The target is a bacterial TusA-related sulfurtransferase.

Target sequence: MAVKFEQTGDGAYSLDVRGYSCPHPQMYTKKALEKMAAGDVLTLQFDNPSSGESILAMCESSGNELIDRADGSDGSTWKIQKA

Starting antibody Fv, numbered sequentially along each chain: VH: DVQLQESGPSLVKPSQTLSLTCSVTGDSIRYRSWSWIRKFPGNRLEYMGYVGLSGSAHYNPSLKSRISITRDTSKNQYYLDLNSVTTEDTATYYCANKRLDYWGQGTLVTVSA VL: DIVLTQSPATLSVTPGNSVSLSCRASQSVDRSLHWYQQKSHESPRLLIKYAYRRDSGIPSRFRGRGRGTRFRLSINSVETEDFGMYFCQQSPSKNRTFGGGTKLEIK

Predicted starting complex, target first:
Amino acid sequence: MAVKFEQTGDGAYSLDVRGYSCPHPQMYTKKALEKMAAGDVLTLQFDNPSSGESILAMCESSGNELIDRADGSDGSTWKIQKA
Amino acid sequence: DVQLQESGPSLVKPSQTLSLTCSVTGDSIRYRSWSWIRKFPGNRLEYMGYVGLSGSAHYNPSLKSRISITRDTSKNQYYLDLNSVTTEDTATYYCANKRLDYWGQGTLVTVSA
Amino acid sequence: DIVLTQSPATLSVTPGNSVSLSCRASQSVDRSLHWYQQKSHESPRLLIKYAYRRDSGIPSRFRGRGRGTRFRLSINSVETEDFGMYFCQQSPSKNRTFGGGTKLEIK
Repeated sequence: MAVKFEQTGDGAYSLDVRGYSCPHPQMYTKKALEKMAAGDVLTLQFDNPSSGESILAMCESSGNELIDRADGSDGSTWKIQKA
Repeated sequence: DVQLQESGPSLVKPSQTLSLTCSVTGDSIRYRSWSWIRKFPGNRLEYMGYVGLSGSAHYNPSLKSRISITRDTSKNQYYLDLNSVTTEDTATYYCANKRLDYWGQGTLVTVSA
Repeated sequence: DIVLTQSPATLSVTPGNSVSLSCRASQSVDRSLHWYQQKSHESPRLLIKYAYRRDSGIPSRFRGRGRGTRFRLSINSVETEDFGMYFCQQSPSKNRTFGGGTKLEIK
């Protein structure tokens, strides 16, 4: 499954990393955020349960902020604001 | 949705420790970083520091030797301890998330003999 | 520390007129400059994040602009509810700082 990083609007991006396992969701999320300007928002989809904790840790270390969280049985959709 | 409420003493004597609690409802505190801010008489705001997702903290360098910010995820609370207070620590204290888009109502703490 | 200098300290305006508030940073904060309103006996209220992004529920008459070291908050057609204090705040540094504030008052 190919990683899809797309701009969905002005200052808005999406990244779908469903189907990937540790450490790829966190690594791809970090790379995506590095390409974004401060204040831009990433909508992130992932489905590996352990990825949430690594993504949160990356956000804390980089200063990026989790601003919305929807977790379900089929995976998670999070919004992260680039610092 | 997310709500914050400060609690603690309104009067503290010089040289004592100021201890405040922020109670959070509407979400688990484990998913965010949480801050303390104070507003001095004269409308000056000072960012005091935050506690992060891992439970580690970052402090304003001007307060570093006196400040501790901790959390208890089981109680959904986080805390401020400010040691060795003087009258210059008289301020309104706010809890807030690190983004500073959710704020408590503020609590006035007076340091006086 | 990154020092934020707000001007003017006080701005008197008749409702219906427009105003612009200034915030200058001692070093570049890129777009990471945020604006807050605080009315008497209330907590600060976020208006604008990252120079231009209005927070949810903020009326469109509030507009932010700027990048680097110079930022402005514009209020088009000031309403009576807009009077109060306005602060800028920077976030690239972990040691966040606020400006000294601008008081917006009725003329």

All structures and outcomes here are computed predictions, with nothing measured in the lab.

Q: VH Leu53 rests against target Leu56 and Glu60, and its backbone hydrogen-bonds to Glu60. What does Leu53→Ala do?

A: It is predicted to destabilize the complex greatly, leaving no reliable binding position. Alanine is probably too small to cover this patch of helix. The starting design remains the template for further substitutions.

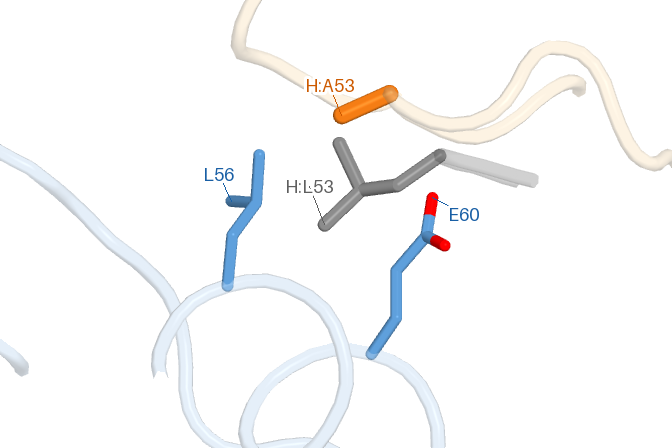
VH Leu53→Ala near target Leu56 and Glu60, with the old side chain gray, the new one orange and target residues blue. These views use one predicted model apiece and draw its polar contacts as dashes; only those that persist from model to model count as bonds in the text.

Q: VH Tyr31 lies against target Leu56 and Arg69. What if Tyr31→Arg accompanies VH Leu53→Phe?

A: The pair is expected to reduce affinity and is dropped. Placement becomes uncertain. Arginine may repel target Arg69, or phenylalanine may crowd the helix.

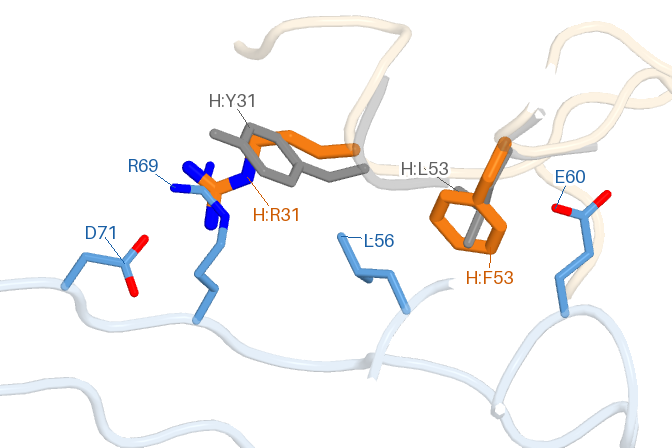
VH Tyr31→Arg and Leu53→Phe, overlaid on the template's pose, near target Leu56, Glu60 and Arg69.

Q: VH Ser54 hydrogen-bonds through its backbone to target Glu60, while VL Asp30 has no lasting contact. How do VH Ser54→Tyr and VL Asp30→Glu fare?

A: Together they are predicted to stabilize the complex, and both enter the template. Tyr54 lies over target Ala57 and Glu60, hydrogen-bonding to Glu53 and the Ala57 backbone. VH Arg30 gains a salt bridge to target Glu53, while VH Arg99 loses one to Glu65. Wider coverage of the helix may help, but VL Glu30, though still unengaged, cannot be ruled out.

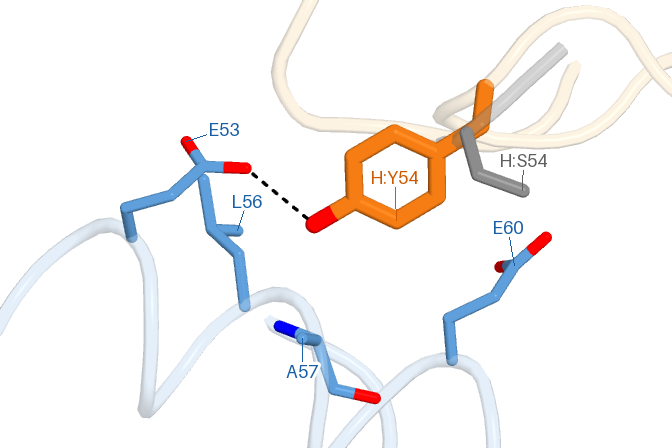
VH Ser54→Tyr near target Glu53, Ala57 and Glu60.

Q: VH Arg32 touches target Ile67 and hydrogen-bonds to its backbone, and VH Gly52 grazes target Glu60. What follows from Arg32→Leu with Gly52→Lys?

A: Expected affinity falls sharply, with no convincing placement, so neither is kept. Leucine's side chain cannot hydrogen-bond, and lysine may not fit where glycine sat.

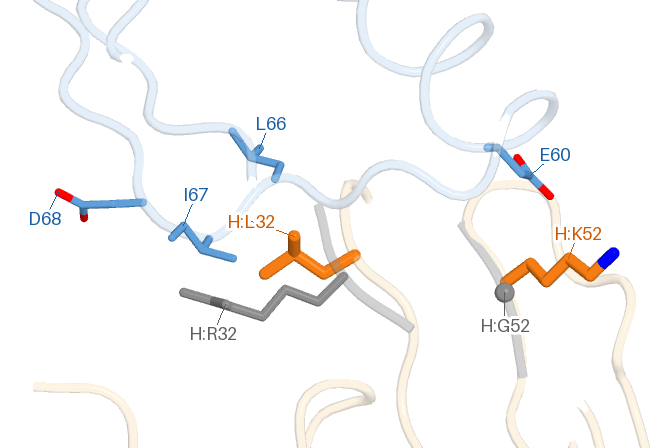
VH Arg32→Leu and Gly52→Lys near target Glu60 and Ile67.

Q: VH Ser33 brushes target Glu60, and VL Arg53 forms a salt bridge with target Asp40. What about VH Ser33→Glu plus VL Arg53→Tyr?

A: They are predicted to destabilize the complex and are set aside. Glu33 brings negative charge close to target Glu60. Tyr53 meets target Gly39 and hydrogen-bonds to Asp40, while VL Tyr50 gains contact with Ala83. Repulsion and the lost salt bridge are both plausible costs.

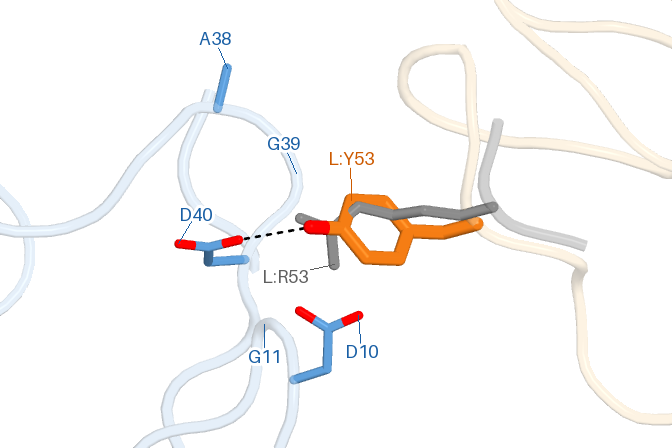
VL Arg53→Tyr near target Gly39 and Asp40.

Q: VH Tyr31 now covers target Leu56, Leu66 and Arg69, and VH Arg32 holds Ile67. How does the complex respond to Tyr31→Leu with Arg32→Gln?

A: The substitutions are expected to reduce affinity, so the template stands. Leu31 only skims target Leu56 and Arg69, Gln32 loses steady contact, and the salt bridge from VH Asp27 to Arg69 disappears. New polar contacts elsewhere, including VH Ser33 to target Glu60, apparently cannot offset a loosened CDR-H1.

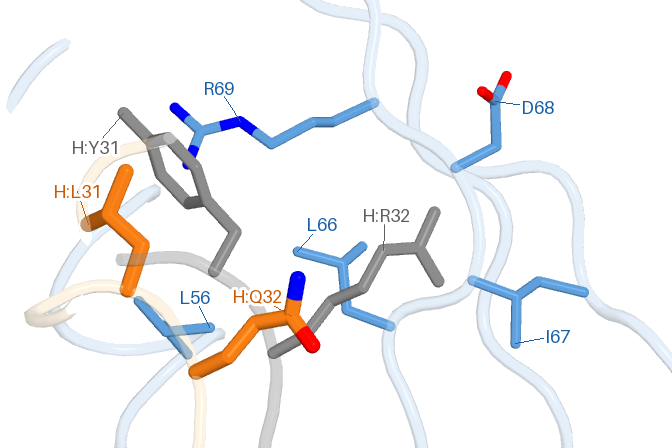
VH Tyr31→Leu and Arg32→Gln near target Leu56, Leu66, Ile67 and Arg69.

Q: VH Leu53 still contacts target Leu56 and Glu60. What does Leu53→Pro do?

A: This trial is predicted to destabilize the complex severely and is not adopted. No dependable arrangement emerges. Proline restricts the backbone and lacks an amide hydrogen, which may suit the loop poorly in this template.

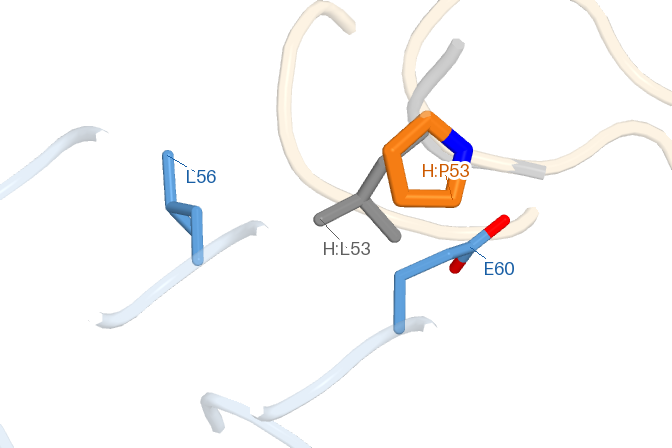
VH Leu53→Pro, overlaid on the template's pose, near target Leu56 and Glu60.

Q: VH Arg99 leans on target Glu65 and Ile67 and hydrogen-bonds to Gln81. What comes of Arg99→Lys?

A: A large drop in affinity is expected, and arginine stays. The antibody cannot be placed with confidence. Positive charge alone seems insufficient, perhaps because slender, flexible lysine sits poorly against these strands.

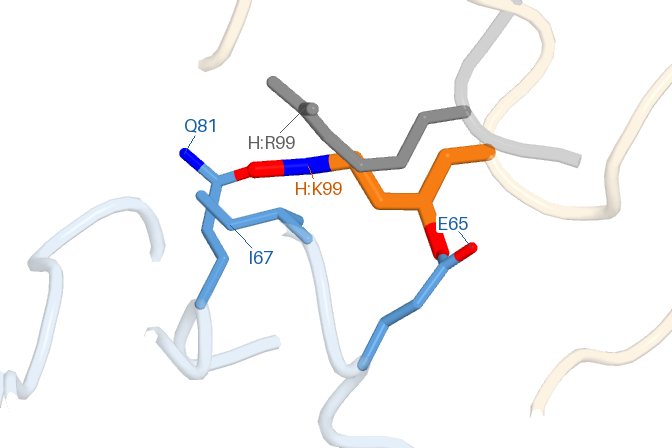
VH Arg99→Lys near target Glu65, Ile67 and Gln81.

Q: What happens when VH Tyr31, over target Leu56, Leu66 and Arg69, undergoes Tyr31→Asp?

A: The complex is predicted to be strongly destabilized, with its geometry unresolved, and tyrosine stays. Aspartate could pair with Arg69, but a short, charged group probably makes poor cover for two leucines.

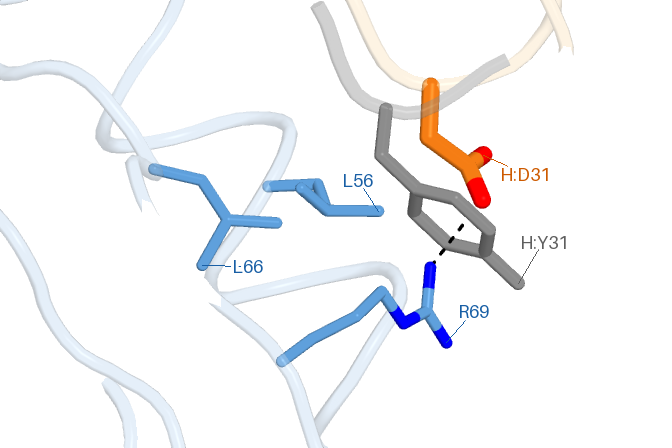
VH Tyr31→Asp near target Leu56, Leu66 and Arg69.

Q: VH Arg99 contacts target Glu65, Ile67 and Gln81. How does Arg99→Ile fare?

A: It is expected to enhance affinity and joins the template. Ile99 nestles against target Glu65, and VL Tyr50 takes over hydrogen bonding to Gln81. A compact, branched side chain may fit the nonpolar stem of Glu65 better than a long, charged one.

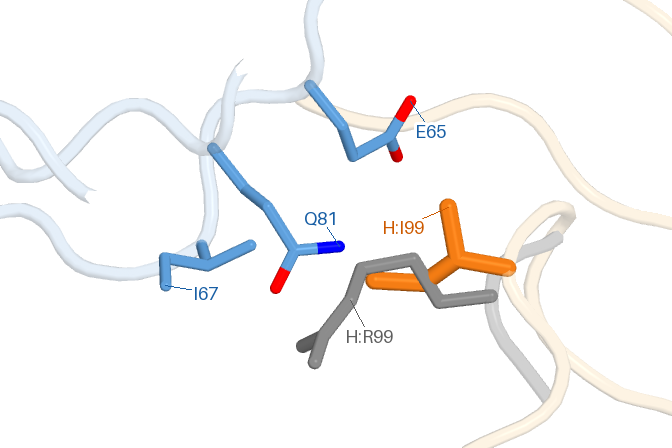
VH Arg99→Ile near target Glu65, Ile67 and Gln81.

Q: VL Lys49, in the framework, grazes target Gln81, while VL Arg53 engages Asp40 and the Gly39 backbone. What do Lys49→Ser and Arg53→Ile do together?

A: They are predicted to destabilize the complex and are discarded. Ser49 remains marginal, and Ile53 merely rests on target Gly39. VL Tyr50 loses its bond to target Gln81, and VH Arg32 its packing against Ile67. The missing polar links may matter, though neither substitution is tested alone.

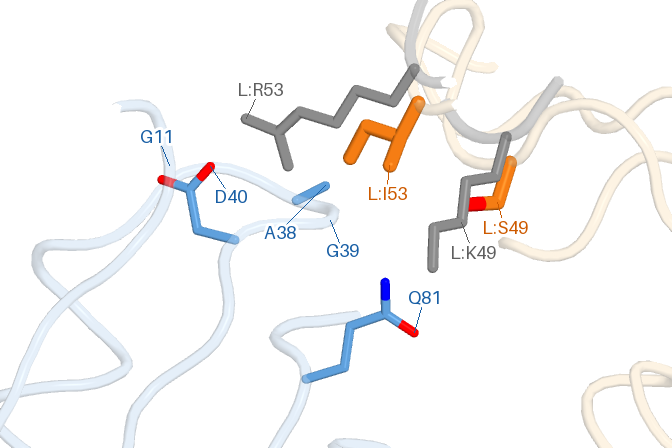
VL Arg53→Ile and Lys49→Ser near target Gly39, Asp40 and Gln81.

Q: VL Arg31 pairs with target Asp40 and hydrogen-bonds to the Ala38 backbone, while VH Tyr31 covers Leu56, Leu66 and Arg69. What about VH Tyr31→Gln with VL Arg31→Trp?

A: The pair is expected to reduce affinity steeply and is left behind. No trustworthy placement is found. Losing the tyrosine ring, the arginine's charge or both could be responsible.

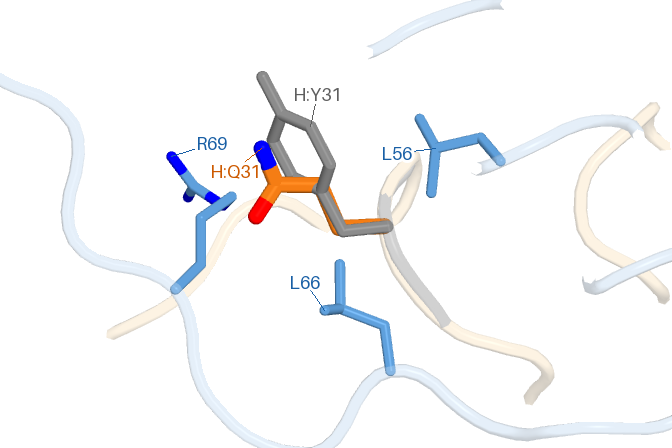
VH Tyr31→Gln, overlaid on the template's pose, near target Leu56, Leu66 and Arg69.

Q: VH Asp27 forms a salt bridge with target Arg69. What does Asp27→Arg bring?

A: Marked destabilization of the complex is predicted, so aspartate stays. Arg27 reaches target Asp68 and the Ile67 backbone, and VH Arg32 pairs with Glu65. However, VH Arg30 releases target Glu53, and VH Tyr31 leaves Leu66. The reversed charge probably shifts CDR-H1 away from a better fit.

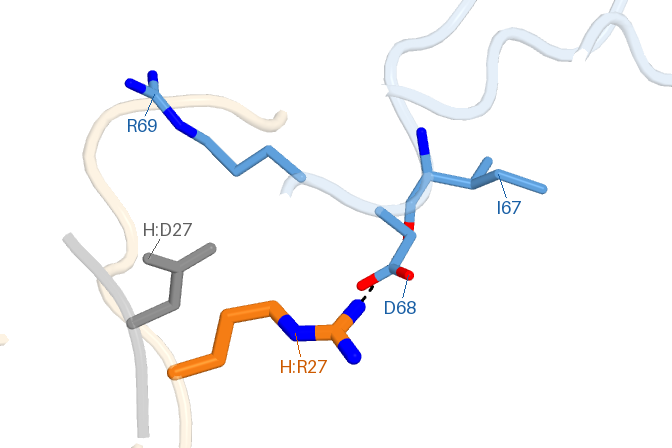
VH Asp27→Arg near target Ile67, Asp68 and Arg69.

Q: VH Leu53 touches target Leu56 and Glu60, while VH Tyr54 reaches Glu53, Ala57 and Glu60. What results from Leu53→Pro with Tyr54→Ser?

A: This combination is expected to enhance affinity and becomes the template. Pro53 sits against target Leu56 and Glu60, and Ser54 hydrogen-bonds to Glu60 through both backbone and side chain. VH Ser33 gains a hydrogen bond to target Glu65, while VH Lys98 loses its salt bridge there.

Proline fared badly beside Tyr54, so context appears to matter. Serine may supply the backbone bond that proline cannot, although VH Ile99 has also arrived since that trial.

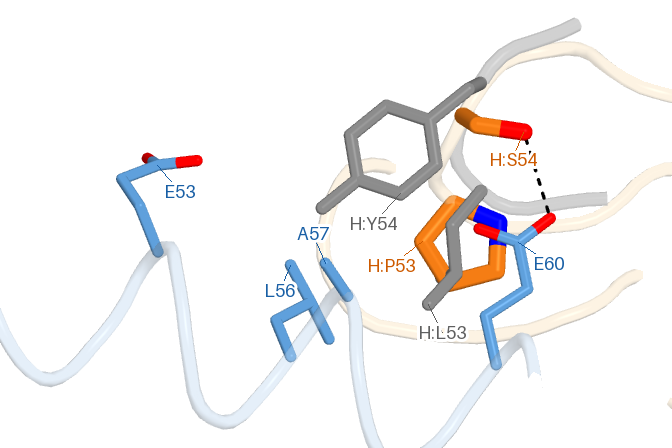
VH Leu53→Pro and Tyr54→Ser near target Glu53, Leu56, Ala57 and Glu60.

Q: VL Ser32 skims target Ala38, and VL Arg96 now has no lasting contact. How do Ser32→His and Arg96→Phe fare?

A: They are predicted to destabilize the complex, and neither is retained. His32 only brushes target Ala38 and Ala83, and Phe96 stays unengaged. These contacts do not explain the loss.

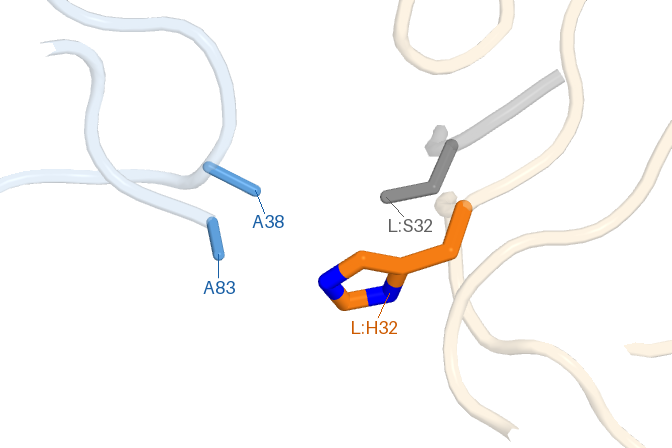
VL Ser32→His, from the paired trial, near target Ala38 and Ala83.

Q: What does VL Ser32→His do alone, at the same light contact with target Ala38?

A: It too is expected to reduce affinity, so serine stays. Histidine again just grazes target Ala38 and Ala83. It is enough to cause a predicted loss without Phe96, possibly by adding bulk with no useful contact.

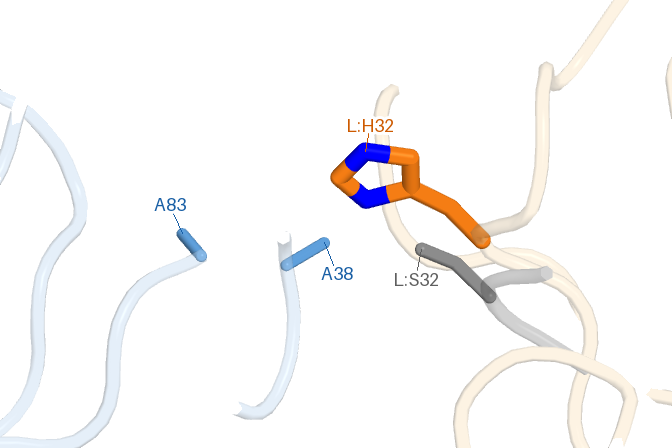
VL Ser32→His alone near target Ala38 and Ala83.

Q: VL Tyr50 spans target Ala38, Gly39 and Gln81 and hydrogen-bonds to Gln81. What does Tyr50→Gln do?

A: It is predicted to destabilize the complex greatly and is not kept. The binding position becomes uncertain. Glutamine can hydrogen-bond, but probably cannot replace the ring's broad surface.

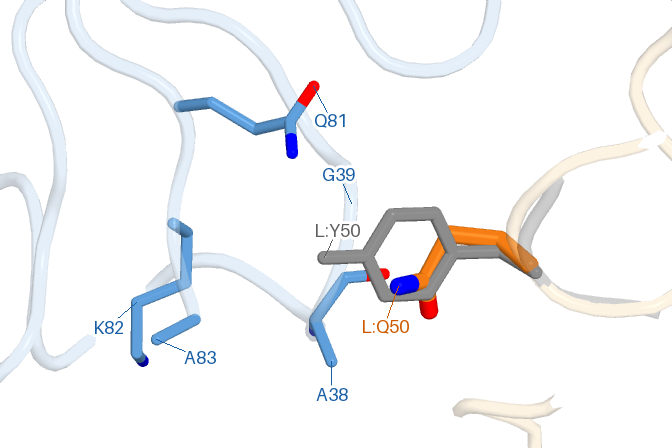
VL Tyr50→Gln, overlaid on the template's pose, near target Ala38, Gly39 and Gln81.

The best design carries VH Leu53→Pro, VH Arg99→Ile and VL Asp30→Glu, with VH Ser54 restored. Its interface is confidently modelled, and its expected affinity is far above that of the starting design.

Its sequence: VH: DVQLQESGPSLVKPSQTLSLTCSVTGDSIRYRSWSWIRKFPGNRLEYMGYVGPSGSAHYNPSLKSRISITRDTSKNQYYLDLNSVTTEDTATYYCANKILDYWGQGTLVTVSA VL: DIVLTQSPATLSVTPGNSVSLSCRASQSVERSLHWYQQKSHESPRLLIKYAYRRDSGIPSRFRGRGRGTRFRLSINSVETEDFGMYFCQQSPSKNRTFGGGTKLEIK

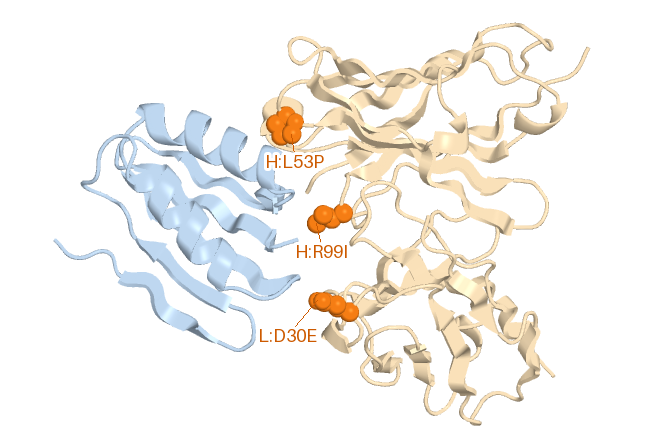
The final complex, with the target pale blue, the antibody pale orange and side chains that differ from the start as orange spheres.

Against this target, the predictions favor two tyrosines: VH Tyr31 over target Leu56, Leu66 and Arg69, and VL Tyr50 over Ala38, Gly39 and Gln81. Around them they favor matched charges, with VH Asp27 facing target Arg69, VH Arg30 facing Glu53 and VL Arg53 facing Asp40. VH Arg32 adds a hydrogen bond to the target's Ile67 backbone.

At the helix bearing target Leu56 and Glu60, the preferred arrangement is nonpolar VH Pro53 together with hydrogen-bonding VH Ser54. Target Glu65 is best served by a branched, nonpolar VH Ile99 and a hydrogen bond from VH Ser33.

The predictions argue against replacing either tyrosine with a smaller residue, reversing the charge at VH 27, or placing lysine at VH 99 or histidine at VL 32. They also disfavor alanine at VH 53, and proline there in the template with VH Tyr54 and Arg99. An acid near target Glu60 and the loss of VL Arg53 look unfavorable too, though that evidence comes only from paired substitutions.